Engineer: The target is an archaeal ERCC4 domain-containing protein, with this sequence: MKIIDNKNINEVRKEIKKIKKENKEEKVMVRAQDEYFNRKILEMKDVDVLVSPEIHSRKDFLKQRDSGLNEYMCKLASKNNIIIGIDIERIKRMEKKEKAKIISKIKQNISLCKKTNTIMTFVSERKYFKQEIISFFIVLKGSTEQAKKAADSYFALNL

The starting minibinder is: NDEDEDEAEYSRELRRIINRARRVAAREDDDDDDDDDDDDERLARLAASLLDVFETLWKRARRRQ

Predicted structure:
Amino acid sequence: MKIIDNKNINEVRKEIKKIKKENKEEKVMVRAQDEYFNRKILEMKDVDVLVSPEIHSRKDFLKQRDSGLNEYMCKLASKNNIIIGIDIERIKRMEKKEKAKIISKIKQNISLCKKTNTIMTFVSERKYFKQEIISFFIVLKGSTEQAKKAADSYFALNL
Amino acid sequence: NDEDEDEAEYSRELRRIINRARRVAAREDDDDDDDDDDDDERLARLAASLLDVFETLWKRARRRQ
Repeated sequence: MKIIDNKNINEVRKEIKKIKKENKEEKVMVRAQDEYFNRKILEMKDVDVLVSPEIHSRKDFLKQRDSGLNEYMCKLASKNNIIIGIDIERIKRMEKKEKAKIISKIKQNISLCKKTNTIMTFVSERKYFKQEIISFFIVLKGSTEQAKKAADSYFALNL
Repeated sequence: NDEDEDEAEYSRELRRIINRARRVAAREDDDDDDDDDDDDERLARLAASLLDVFETLWKRARRRQ
């Protein structure tokens, strides 16, 4: 289970084909980049998870409302069965102020994905209990249904 | 025994944080939304505290082995 971290969309497509050739059942996770890239990933049928759209490499210090998703992108994700992944371990390592900023962006994305029935979940090498995943979403005003789907998707991805 | 005590402490702390977040959300519904950004910041800090609880209890469990 590998996260593709490549800014070149054509190289990402090649990596996906290689993964699926070796194992059709292997889950494909792609790390988010800029908005154009993320839209292209969300149109793909063979991607399972877009990871961390709320964490940008571009200059966002003036764009505090830019959570990395909008309603259109969430609808694309839902349509193509693409999960929005939260790189929880990276968030844990952030400085206190940056951590709060990123979690606020995740809260906005929780609200967007709630409207569009887009699944969000944790992406992590550490094991989490169902209650831990559910509590994170509930604290950020996610619905009970959304939180349960996040937990179910987490365990399905980490089999 | 130590494992049972740790699980009880973990569950209690997790429930306390969840209950606090629910109280913050309830106030948003009752009051006019004059401090929306402030409430979002409070919820983000509560979620960050939750992450610290996960890490602290996980480290404690590992050290006892």

Analyst: All structures and binding effects discussed here are computed predictions, not measurements.

Engineer: What happens if the binder changes from A to S at position 21 and L to D at 43?

Analyst: Predicted binding is essentially unchanged. S21 loses alanine's contact with target V139. D43 forms salt bridges with target K107 and K141, which leucine only rests against, but binder E28 loses its bridge to K141. Gains and losses may cancel, and the starting design remains the parent sequence.

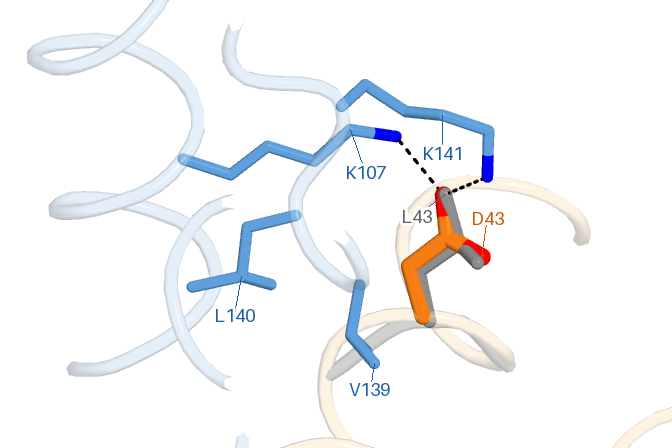
L to D at 43 beside target K107 and K141, with the old side chain gray, the new one orange and target residues blue. Dashes in these pictures mark polar contacts in a single prediction; only those that persist from model to model count as bonds in the text.

Engineer: How about D to E at 40, L to G at 46 and E to A at 55?

Analyst: The modelled interaction gets weaker, with no reliable placement of the binder, so the edits are dropped. Alanine cannot keep E55's salt bridges to target K92 and R126, glycine may loosen the second helix, and lengthening D40 may disturb its pairing with target K107. Any could contribute.

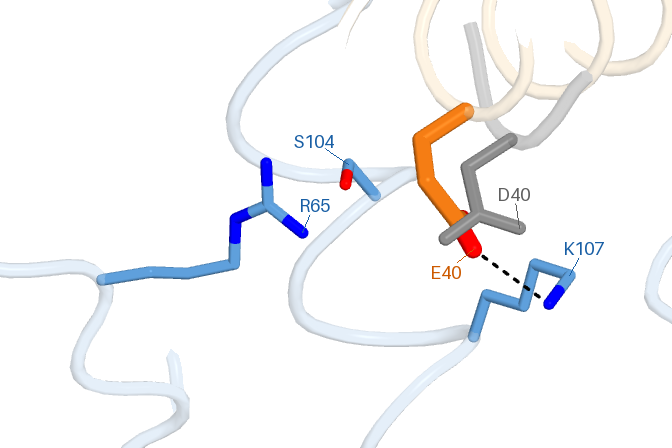
D to E at 40, with target R65, S104 and K107.

Engineer: And Y to K at 10 with D to A at 36?

Analyst: The predicted effect is neutral, so the parent sequence stays. Tyrosine's hydrogen bond to target E132 becomes a salt bridge, apparently an even trade, and lysine also meets target F129. Neither residue at 36 engages the target consistently.

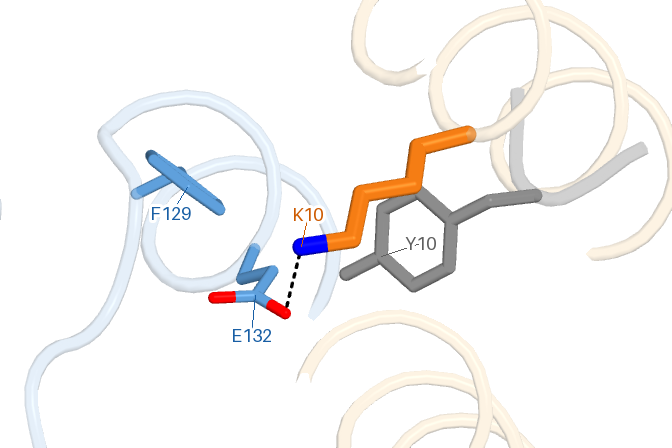
Y to K at 10, with target F129 and E132.

Engineer: Suppose Y to K at 10 comes with W to E at 58?

Analyst: Predicted binding holds level, and neither edit is kept. K10 again pairs with target E132. E58 lies against target R126 as tryptophan does, so the large ring seems dispensable here.

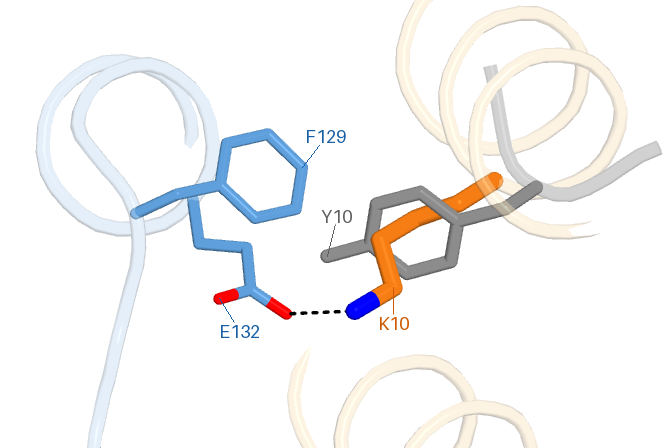
Y to K at 10, shown with target F129 and E132.

Engineer: What about L to I at 14 and I to V at 18?

Analyst: This step is predicted to strengthen binding greatly and becomes the parent sequence. Both positions, in the first helix, keep their partners: target Q131 for 14 and target S135 for 18. The contacts don't explain the gain, and neither edit can be credited alone.

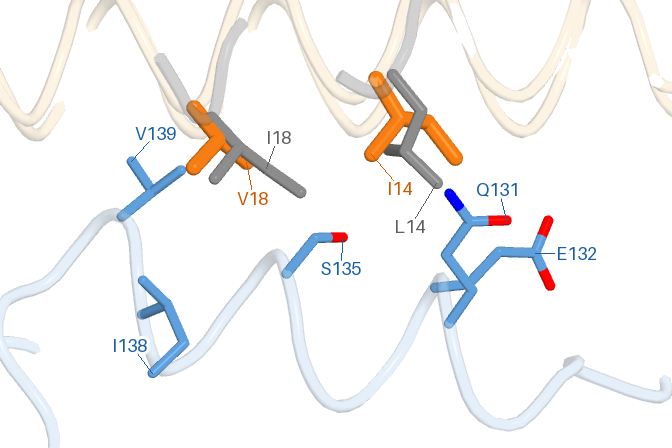
L to I at 14 and I to V at 18, near target Q131 and S135.

Engineer: Next, E to H at 41, L to F at 50 and E to L at 55?

Analyst: The predicted effect is strongly negative, and the binder's position becomes uncertain, so the step is discarded. Phenylalanine may crowd target S135 and F136, where L50 sits. Leucine at 55 offers no charge to target K92 and R126. E41 has no lasting target partner to lose.

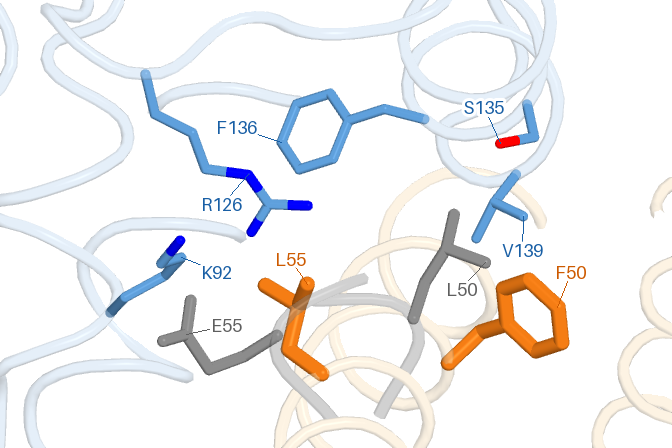
E to L at 55 and L to F at 50, overlaid on the parent's pose, with target K92, R126, S135 and F136.

Engineer: What do L to I at 43 and R to I at 45 do?

Analyst: They are predicted to weaken binding and are not kept. I43 stays against target K107 but trades K141 for V139 and L140, while 45 stays uninvolved. Binder E55 loses its bridge to target R126. That loss, or isoleucine's lower helix preference, may outweigh the new hydrophobic contacts.

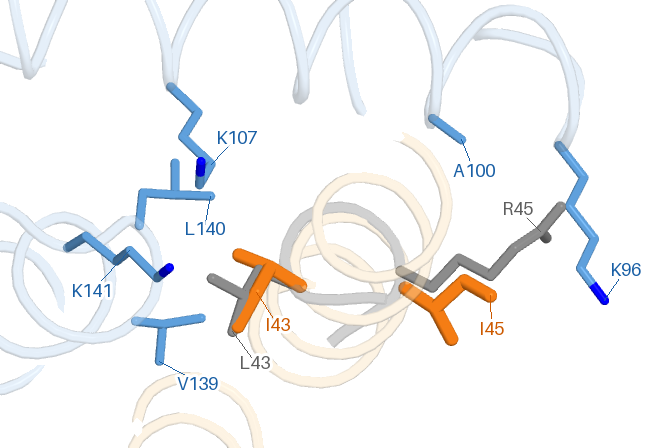
L to I at 43 and R to I at 45, with target K107, V139, L140 and K141.

Engineer: And D to E at 37 with L to S at 50?

Analyst: The modelled interaction gets much weaker, with no dependable docking, so the parent sequence stands. Small, polar serine probably cannot cover target F136 as leucine does. D37's salt bridge to target R65 may also suffer, although glutamate keeps the charge.

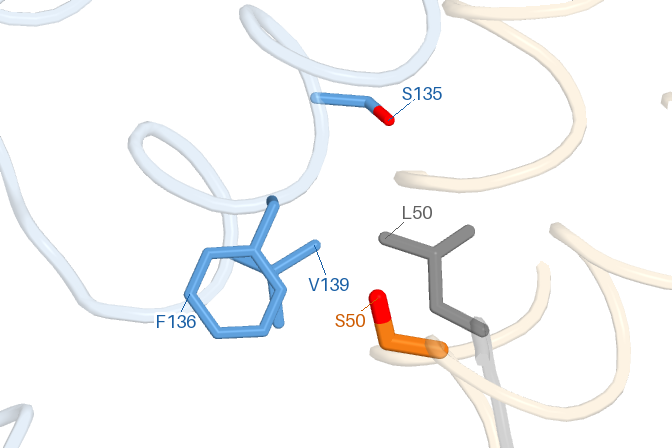
L to S at 50, with target S135, F136 and V139.

Engineer: How do A to G at 44 and L to V at 46 fare?

Analyst: Predicted binding weakens sharply, and both are dropped. A44 nestles against target A100 and I103, whereas glycine only grazes I103. Position 46 skims target V139 either way. Losing alanine's methyl group may matter, and both replacements are poorer helix formers.

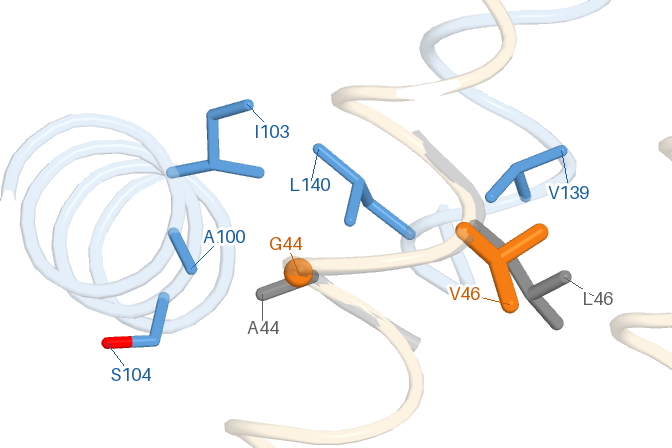
A to G at 44 and L to V at 46, with target A100, I103 and V139.

Engineer: What about A to R at 21 and E to D at 41?

Analyst: The effect on predicted binding is large and negative, so neither stays. D41 gains a salt bridge to target R65, but R21 loses target V139. Binder V18, E28 and L50 also lose contact with target S135, K141 and F136, respectively. Bulky arginine may push the first helix away.

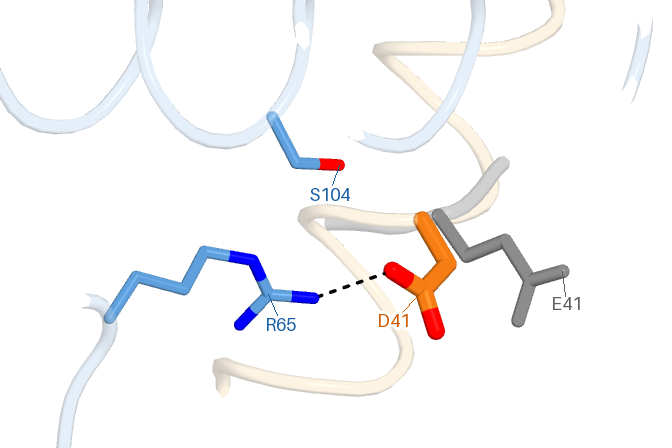
E to D at 41, with target R65 and S104.

Engineer: Then E to R at 28 and L to I at 46?

Analyst: The modelled interaction hardly changes, and the parent sequence is retained. Reversing the charge at 28 removes the bridge to target K141, while I46 meets target V139 more fully than leucine. These may offset each other, or both may matter little.

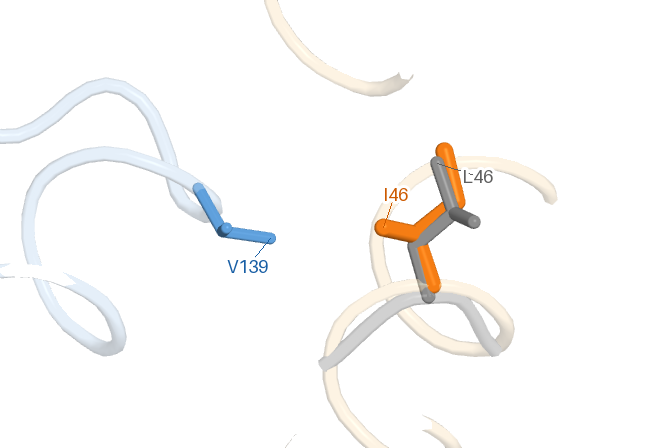
L to I at 46, with target V139.

Engineer: How about A to I at 25, W to Y at 58 and A to R at 61?

Analyst: The modelled interaction gets stronger, making this the parent sequence. I25 reaches target K141 and R61 reaches target F129, where the alanines have no regular partners. Y58 keeps tryptophan's contact with target R126 but not F129. The added reach may outweigh losses that include binder Y10's hold on target E132.

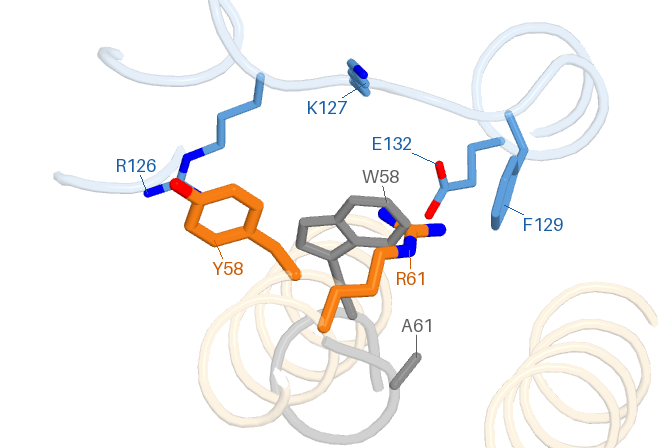
W to Y at 58 and A to R at 61, with target R126, F129 and E132.

Engineer: What follows from V to W at 18 and A to F at 48?

Analyst: They are predicted to weaken binding severely, leaving no trustworthy arrangement, and are dropped. V18 sits against target S135, and A48 just brushes target K99 and I103. One or both sites may lack room for an aromatic ring.

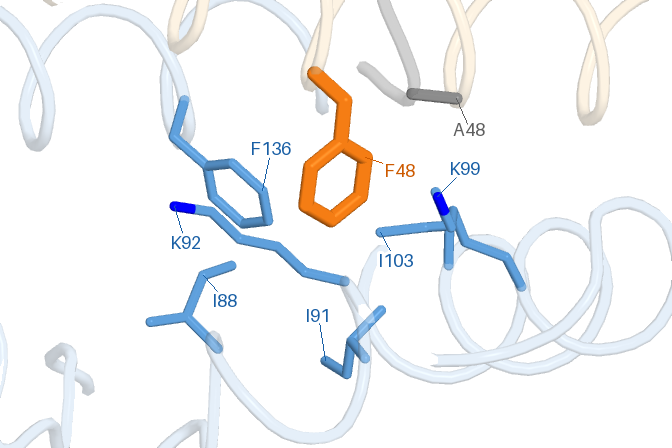
A to F at 48, with target K99, I103 and F136.

Engineer: And V to I at 18 with A to I at 44?

Analyst: Predicted binding stays about the same, so the parent sequence does too. I18 keeps target S135, and I44 extends from target I103 to A100 and S104. There seems to be room, but the extra contact brings no evident benefit.

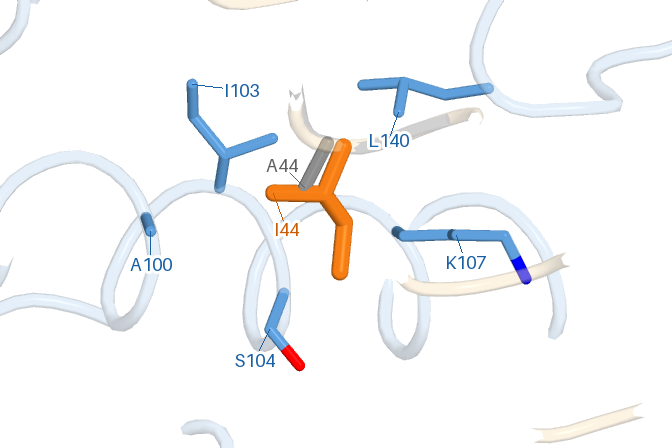
A to I at 44, with target A100, I103 and S104.

Engineer: What about A to R at 21 and E to R at 55?

Analyst: The modelled interaction gets far weaker and the binding geometry is unresolved, so both are discarded. Arginine may again be too large beside target V139. At 55 it could suit target E89, but would probably repel target K92 and R126, glutamate's partners.

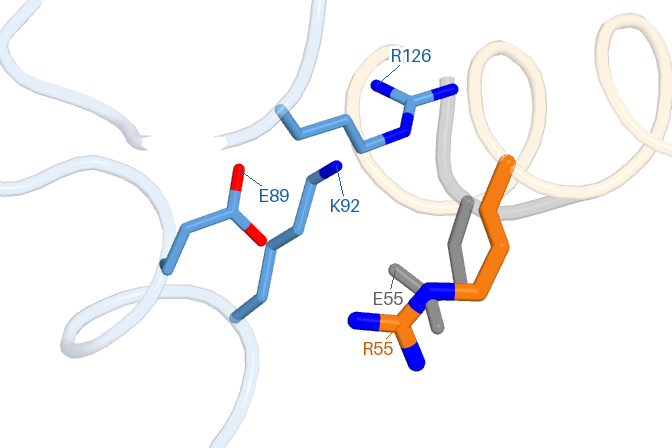
E to R at 55, with target E89, K92 and R126.

Engineer: And F to L at 54 with L to I at 57?

Analyst: The predicted effect is positive, and both are kept. L54 holds target Y128 and E132 but gives up F122, while I57 leaves target F129 and grazes E132. Binder D52 and R61 gain salt bridges to target K99 and E132. Those may outweigh lost contacts with target Q131 and between binder L43 and target K141.

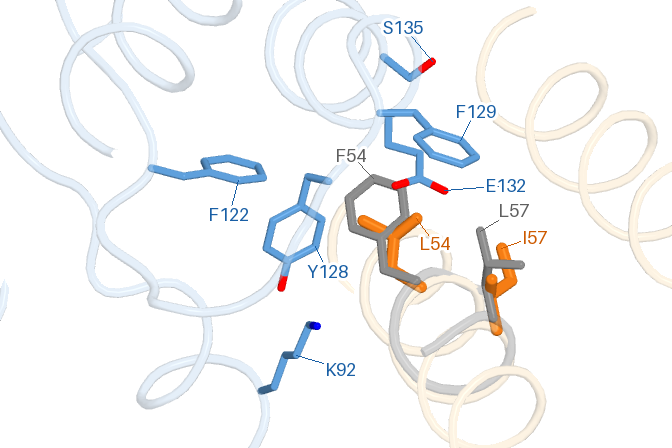
F to L at 54 and L to I at 57, with target F122, Y128, F129 and E132.

Engineer: Which design is best overall?

Analyst: This last one, with a confidently modelled interface and much stronger predicted binding than the start. It carries I14, V18, I25, L54, I57, Y58 and R61: NDEDEDEAEYSREIRRIVNRARRVIAREDDDDDDDDDDDDERLARLAASLLDVLETIYKRRRRRQ

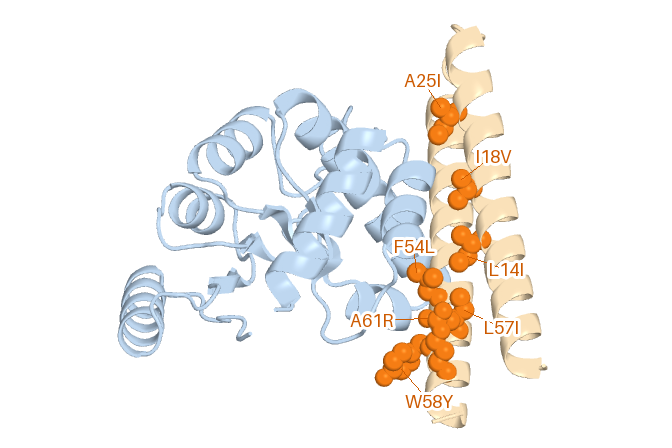
The final complex, with the target pale blue, the binder pale orange and side chains that differ from the start as orange spheres.

Engineer: What does this target want from a binder?

Analyst: The predictions favor small to medium hydrophobic side chains along the second helix: A44 and A47 against target I103, L50 and L51 against target F136, and L54 against target Y128. The first helix adds V18, a small residue at 21 and I25, facing target S135, V139 and K141.

Around that core, they favor acidic D40, D52 and E55 opposite target K107, K99 and the K92 and R126 pair, with R61 opposite target F129 and E132.

They disfavor designs with arginine at 21, aromatic rings at 18 and 48, glycine in the second helix, serine or phenylalanine at 50, or no acid at 55. Every step combines edits, so each single-position preference remains an inference.